The target is aminoglycoside N(6')-acetyltransferase type 1: MAAPYHFRPMTTADLPQIRRWLALPHVREWWGDPDEQYTLVSGDLDEPAMDQFIVGFAGKDVGYIQCYSLTAWNSGFGEHPEGTRGIDLFIGEPDMIAGGHGSALIRAFVDARLADGAPRVVTDPDPANPRAIRAYEKAGFARVRLVDTPDGTALLMVRDA

The starting design is a 66-residue minibinder: MSEELKQIIAEIKETRKQIRELQEWLEEYGADPNDPDVIAAKAEIKILHAEIRQLRRLWFEVKAAQ

Modelled complex:
């Protein structure tokens, strides 16, 4: 049976929904200032190294996931195999936060990236965010190390093919 | 964090603020897509996004050199 999540490319038509989601308390908690994040997300539509998706569940838009080329993006995460992808995401709709949706959508997205030939997927949650870290672990990611970024300290986590 | 790394972060934040101000101007005054000021504002936003990406790369280069 196919996973119940689908991932469609984001377009400018989705930006009002992105702005609404970024302002919600559960998104703000870890993504930060909604205006700054809207600026970054909208700007990344023009970035060739960044792929942006709207997450669908049961025919409804429920979240956002971005997937970047690690080597082209130059994130400072050290050496990784060529073709490694990085991800970051949020669940937009509040009623989707519980019930295992976080780990399940992560697993569905990452399974597809690895099946398409990515040798590794990485993510960098806030080390103070245990819900995200646990969701990534349930999706098969392992903790590697803390890394410094312009946005603060992050926990590098990886999942190999 | 070194003073150099802090300065790069400050530049990123200032550039984001400039983009937000241009976006707000476009929401209020940007109805005519052929208006030269609207065209210029949209072009400037693209330049400023590229500058943020370059500043982030610079931050990592400076950090690696320390």
């Amino acid at each position: 049976m196919a996973a119940p999540y689908h991932f469609r490319p984001m377009t400018t038509a989705d930006l009002p929904q992105i702005r609404r989601w970024l302002a919600l308390p559960h998104v703000r908690e870890w993504w930060g200032d909604p205006d700054e994040q809207y600026t970054l997300v909208s700007g990344d539509l023009d970035e060739p190294a960044m792929d942006q998706f709207i997450v669908g569940f049961a025919g409804k838009d429920v979240g956002y996931i971005q997937c970047y080329s690690l080597t082209a993006w130059n994130s400072g995460f050290g050496e990784h195999p060529e073709g490694t992808r990085g991800i970051d995401l949020f669940i937009g709709e509040p009623d989707m936060i519980a019930g295992g949706h976080g780990s399940a959508l992560i697993r569905a997205f990452v399974d597809a990236r690895l099946a398409d030939g990515a040798p590794r997927v990485v993510t960098d949650p806030d080390p103070a965010n245990p819900r995200a870290i646990r969701a990534y672990e349930k999706a098969g990611f392992a903790r590697v190390r803390l890394v410094d970024t312009p946005d603060g300290t992050a926990l590098l986590m990886v999942r190999d093919a | 964090m070194s003073e150099e790394l802090k300065q790069i972060i400050a530049e990123i934040k200032e550039t984001r603020k400039q983009i937000r101000e241009l976006q707000e101007w476009l929401e209020e005054y940007g109805a005519d897509p052929n208006d030269p000021d609207v065209i210029a504002a949209k072009a400037e936003i693209k330049i400023l996004h590229a500058e943020i990406r370059q500043l982030r790369r610079l931050w990592f280069e400076v950090k690696a050199a320390q």

The site is rich in acidic residues. The binder's first helix lies mainly along a target helix bearing Asp35, Glu36, Thr39 and Leu40. Its second helix runs from the target's Gly43 and Glu47, past Trp73 and Gly76, to the strand and loop spanning Asp148 to Asp151. All structures and binding outcomes here are computed, with no experiment behind them. Each design makes one change to the incumbent, the best binder so far.

Were the binder to take on F60D, the predicted result would be a loss of binding. Phe60, on its second helix, rests against the target's Gly76, Thr149 and Pro150, whereas the aspartate variant cannot be placed with confidence. Trading a broad ring for a short carboxylate probably costs packing and brings negative charge near an already acidic surface.

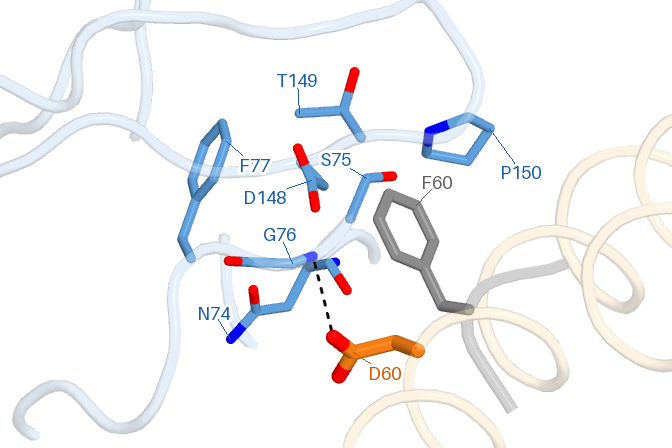
F60D, with the old side chain gray, the new one orange and target residues, including Gly76, Thr149 and Pro150, blue. Dashes in these pictures mark polar contacts in a single prediction; the text follows the consensus of the predictions, so the two can differ.

With R56I, modelled binding persists about unchanged. The binder's Arg56, a turn earlier on that helix, lies on the target's Pro150 and forms a salt bridge with Asp151. Isoleucine keeps the proline contact and gives up the bridge, while the binder's Gln23 gains a hydrogen bond to target Thr39, which may compensate. Arginine stays.

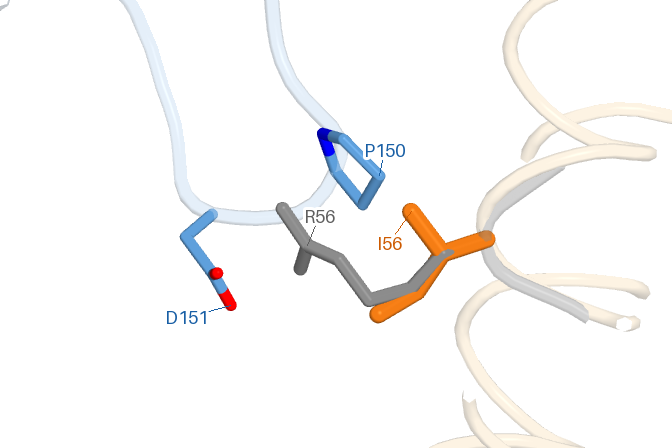
R56I beside the target's Pro150 and Asp151.

Predicted affinity after W59A stands far below that of the incumbent. The binder's Trp59 covers the target's Asp148, Thr149 and Pro150, and with alanine no reliable pose emerges. Aromatic faces stack well on proline, and a methyl group presumably leaves this stretch bare.

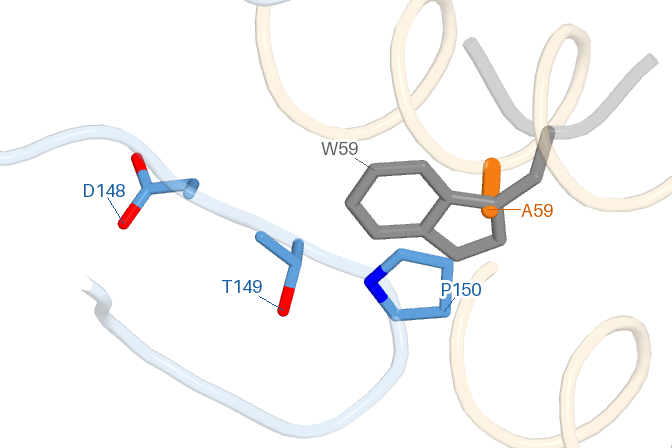
W59A against the target's Asp148, Thr149 and Pro150.

Grafting R20K onto the incumbent leaves its computed grip much the same. Arg20, on the binder's first helix, leans on the target's Asp35. Lysine does so too and adds a salt bridge, while the binder's Gln23 and His49 form new contacts with target Thr39. These bring no clear benefit, perhaps because polar pairings must compete with water, and the change is dropped.

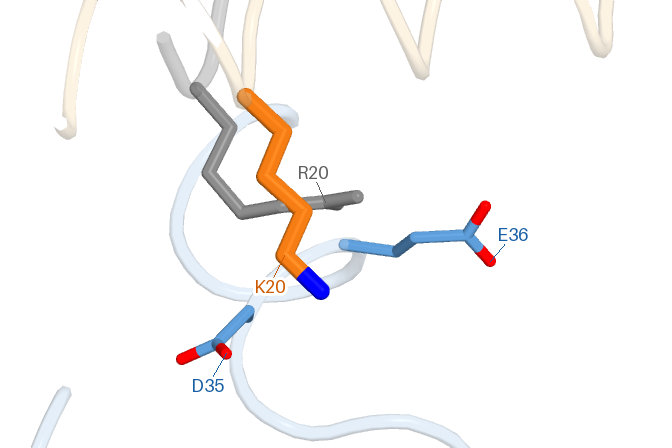
R20K near the target's Asp35 and Glu36.

The R16I variant is predicted to perform far better than the incumbent. Arg16, on the binder's first helix, lies across the target's Glu36 and Leu40 and pairs with Asp151. Isoleucine loses that pairing but packs against Glu36, Thr39 and Leu40. Elsewhere, the binder's Lys13 gains a salt bridge to Glu36, and its Gln23 and Arg53 settle against target Thr39 and Ala72, respectively. A compact hydrophobic side chain likely suits the threonine methyl and the leucine, letting the helices seat better. This design becomes the incumbent.

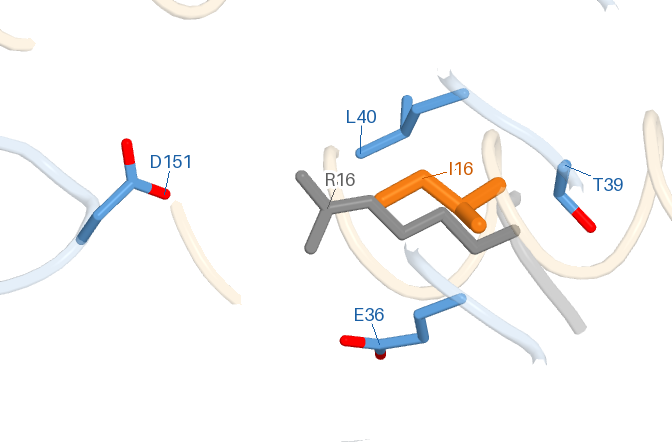
R16I among the target's Glu36, Thr39, Leu40 and Asp151.

Evaluated on this new background, R56K hurts predicted binding. The binder's Arg56 now hydrogen-bonds to the target's Asn74 and the backbone of Trp73, besides meeting Pro150 and Asp151. Lysine merely grazes Pro150, and the binder's Arg53 leaves target Ala72. Positive charge alone seems a poor substitute for the reach and hydrogen bonding of the guanidinium group.

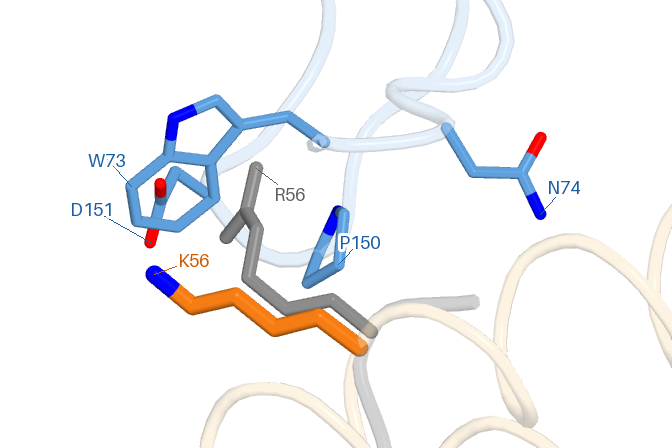
R56K with the target's Trp73, Asn74, Pro150 and Asp151.

Were the binder to adopt R56N, the expected result would be weaker binding. Asparagine also hardly reaches the target's Pro150 and keeps none of arginine's polar contacts. Isoleucine may have been tolerated earlier because it still packed on the proline, or because in that background the binder's Arg56 was less engaged and its Arg16 also paired with target Asp151.

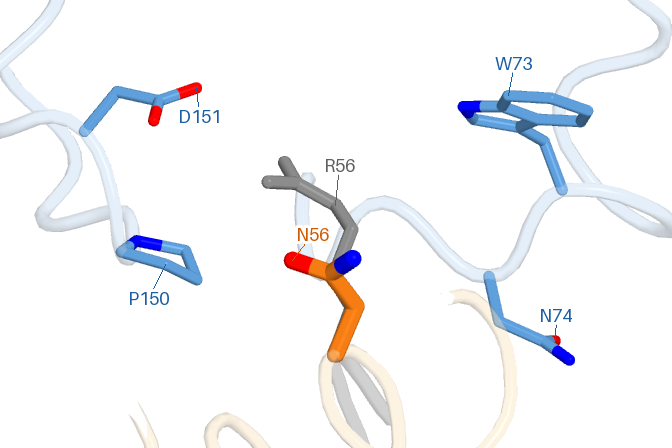
R56N with the target's Trp73, Asn74, Pro150 and Asp151.

With F60I, modelled binding deteriorates relative to the incumbent. The binder's Phe60 spans from the target's Asn74 and Gly76 to Thr149 and Pro150, but isoleucine touches only Asn74, Ser75 and Gly76. Contacts elsewhere are both gained and lost, with the binder's Arg56 releasing the backbone of target Trp73. Hydrophobicity is apparently insufficient unless the side chain bridges both segments.

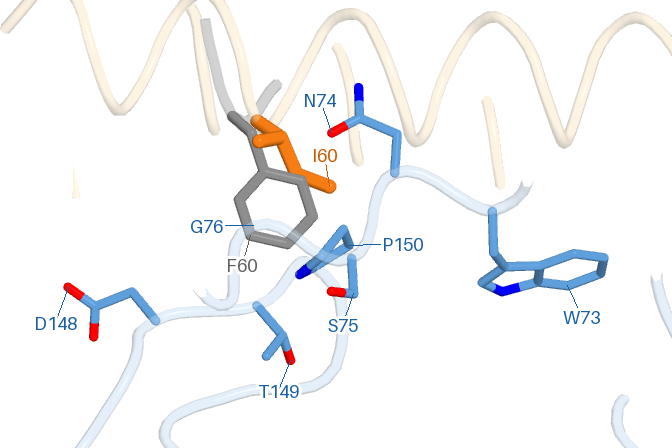
F60I amid the target's Trp73 to Gly76 and Asp148 to Pro150.

Computed affinity after H49Y stands about level with that of the incumbent. His49, on the binder's second helix, contacts only the target's Gly43. Tyrosine extends to Leu40, Asp44 and Trp73, hydrogen-bonding to Asp44 and the Leu40 backbone. However, the binder's Gln23 loses its bond to target Ser42, and its Lys46 slips off target Asp46. The cost of accommodating the bulky ring may cancel its gains, and histidine stays.

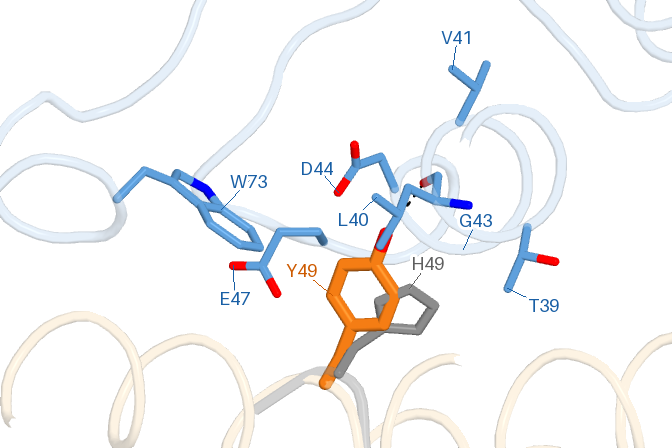
H49Y near the target's Leu40, Gly43, Asp44 and Trp73.

Putting R20H into the incumbent leaves its predicted grip essentially unchanged. The binder's Arg20 now rests on the target's Thr39, and histidine keeps that contact while adding a hydrogen bond. Neither arginine's length nor its charge appears important here, and the change is not kept.

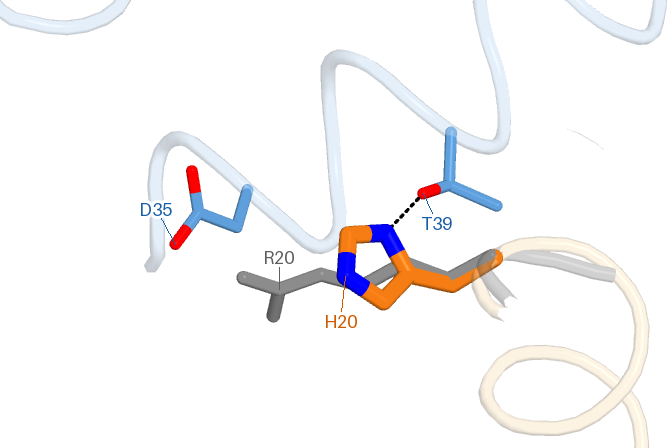
R20H beside the target's Asp35 and Thr39.

The F60Q variant performs worse than the incumbent in the prediction. Glutamine lies against the target's Ser75 and Gly76 and hydrogen-bonds to the backbones of Ser75 and Asp148, amid some reshuffling elsewhere. Like isoleucine, it forfeits phenylalanine's packing on Thr149 and Pro150, which suggests that new polar bonds do not repay the loss of that nonpolar cover.

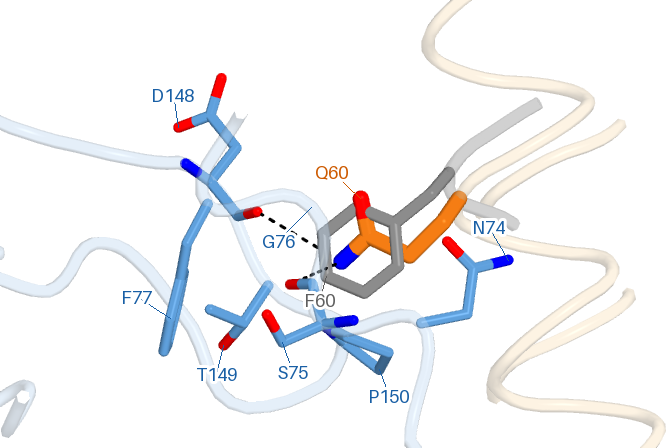
F60Q amid the target's Asn74 to Phe77 and Asp148 to Pro150.

On evaluation, K63R neither helps nor hurts modelled binding. Lys63, near the binder's C terminus, lies against the target's Asp148 and forms a salt bridge with it, and arginine does the same. Either cation seems adequate, so lysine remains.

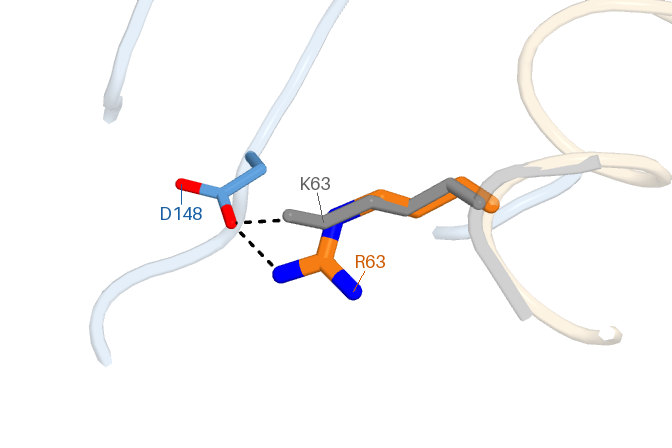
K63R next to the target's Asp148.

Were the binder to take on W59R, the predicted result would be a large loss of binding. Where tryptophan covers the target's Asp148 to Pro150, the arginine variant has no dependable pose from which to read contacts. The nearby acids might seem to invite a cation, but this result and the alanine one point to a need for a flat, rigid ring.

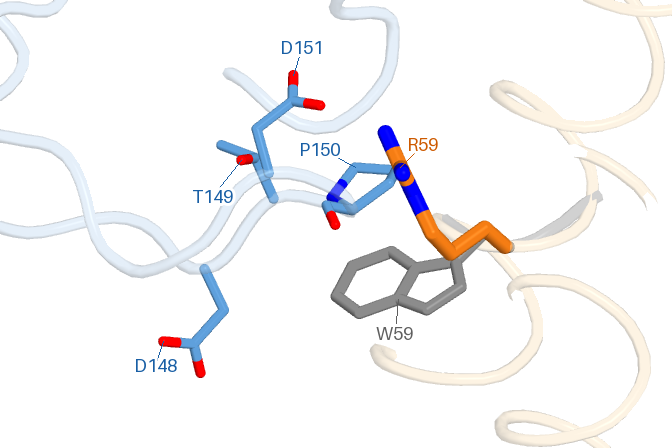
W59R laid onto the earlier design's pose, with the target's Asp148 to Asp151.

With Q23M, computed binding holds roughly steady. Gln23, on the binder's first helix, touches the target's Thr39 and hydrogen-bonds to its backbone and to Ser42. Methionine instead packs against Tyr38 and Thr39, while some contacts on the binder's second helix lapse. The nonpolar gain plausibly balances the losses, and the incumbent stands.

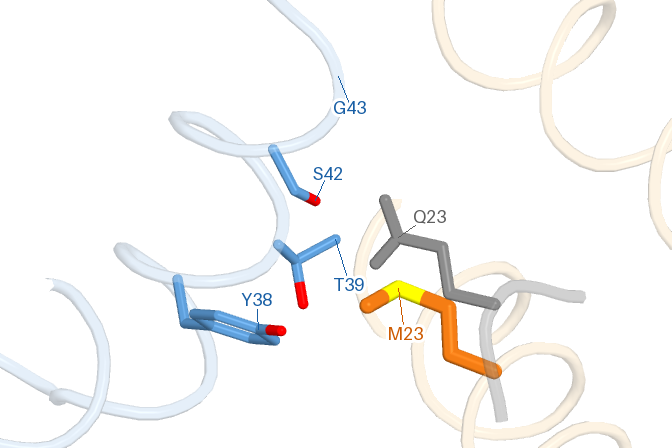
Q23M with the target's Tyr38, Thr39, Ser42 and Gly43.

Predicted affinity after H49M stands above that of the incumbent. Where histidine meets only the target's Gly43, methionine lies along Leu40, Gly43 and Asp44, although the binder's Lys46 eases off target Asp46. Glycine leaves a shallow hollow on a helix, and a flexible nonpolar chain may fill it more comfortably than a polar ring. The contacts alone do not explain why methionine outdoes tyrosine. H49M joins R16I in the new incumbent.

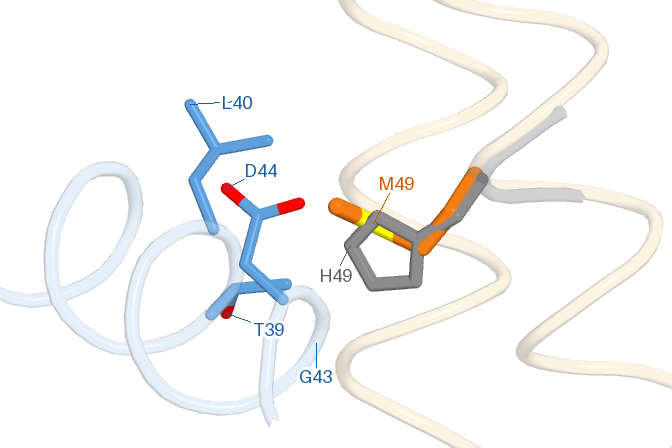
H49M against the target's Thr39, Leu40, Gly43 and Asp44.

Grafting E27D onto this incumbent leaves its modelled grip about the same. Glu27, late in the binder's first helix, forms a salt bridge with the target's Arg19, whereas the shorter aspartate makes no lasting contact. This peripheral bridge probably contributes little. Glutamate is retained.

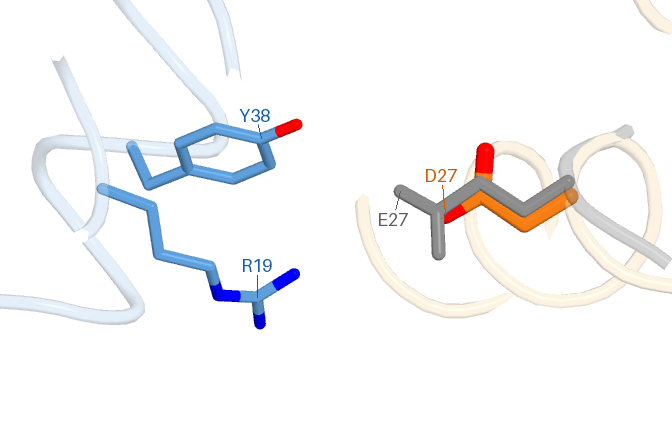
E27D with the target's Arg19 and Tyr38.

The W59Y variant is expected to perform on par with the incumbent. Tyrosine covers the target's Asp148, Thr149 and Pro150 as tryptophan does, adding hydrogen bonds to Asp148 and the Thr149 backbone, and the binder's Ile12 comes to touch Pro150. This supports the view that the aromatic face is what matters. With no clear gain, tryptophan stays.

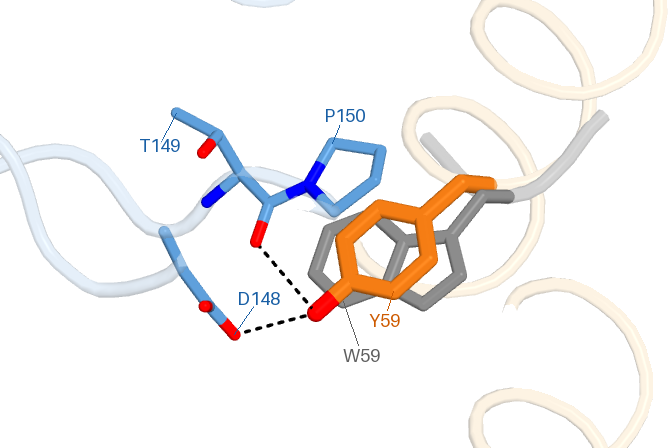
W59Y against the target's Asp148, Thr149 and Pro150.

When evaluated, K46R makes no appreciable difference to predicted binding. Lys46, on the binder's second helix, only brushes the target's Asp46, and arginine does no more. The position seems too marginal for the swap to register, and it is not carried forward.

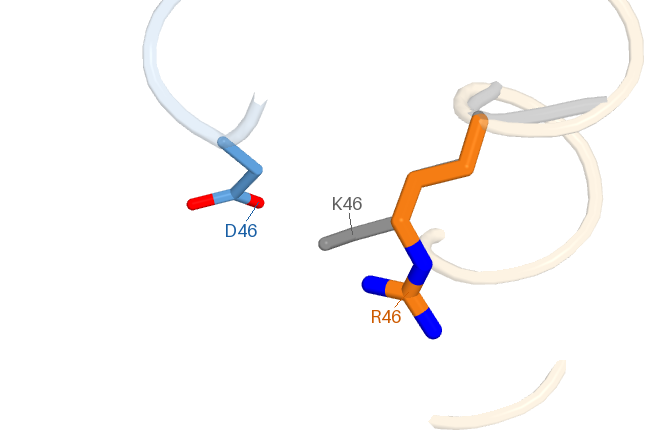
K46R near the target's Asp46.

Were the present incumbent to take on R20K, the computed result would be essentially no change in binding. Lysine preserves arginine's contact with the target's Thr39 and also reaches Asp35, this time without a salt bridge, while the binder's Phe60 picks up target Ser75. The position again looks permissive, and arginine stays.

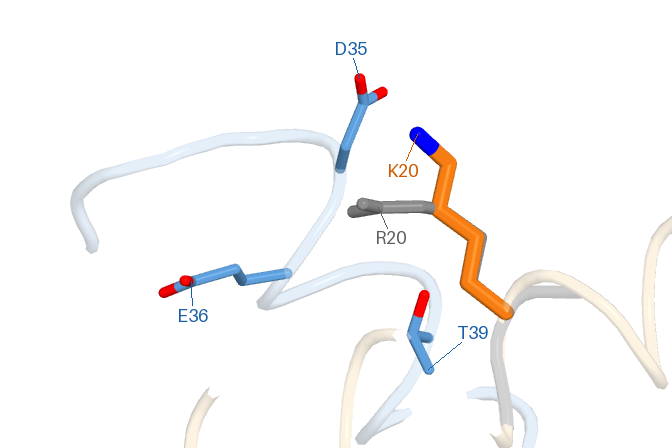
R20K with the target's Asp35, Glu36 and Thr39.

The best design overall carries R16I and H49M and is predicted to bind far better than the start: MSEELKQIIAEIKETIKQIRELQEWLEEYGADPNDPDVIAAKAEIKILMAEIRQLRRLWFEVKAAQ

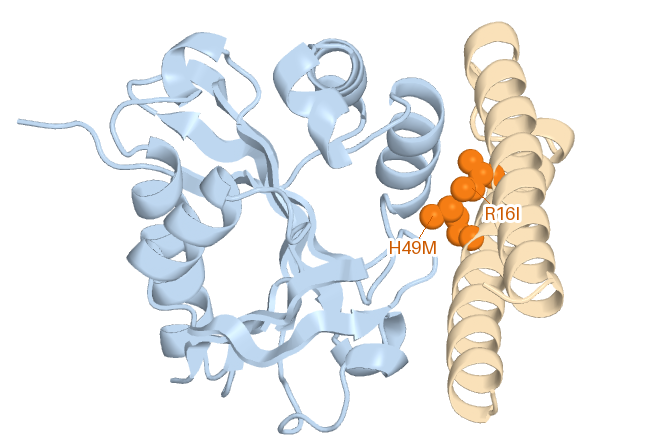
The final complex, with the target pale blue, the binder pale orange and the side chains changed by R16I and H49M as orange spheres.

Acidic as this site is, the predictions favor a binder that covers its nonpolar patches. Against the target helix around Thr39, Leu40 and Gly43, they prefer isoleucine at binder position 16, which gives the largest gain, and flexible methionine at 49. Over the target's Thr149 and Pro150 they favor aromatic rings: tryptophan or tyrosine at binder position 59, and phenylalanine at 60, reaching across to target Gly76. With Ile16 in place, the binder does best keeping Arg56, which links the target's Asn74, Pro150 and Asp151.

Binder positions 20, 23, 27, 46 and 63 tolerate the substitutions tried, and an extra hydrogen bond or salt bridge is no guarantee of better predicted binding. The changes to avoid are a small or charged residue in place of the ring at 59, an acidic, polar or shorter aliphatic one at 60, and a side chain at 56 that gives up both the polar network and the packing on the target's Pro150.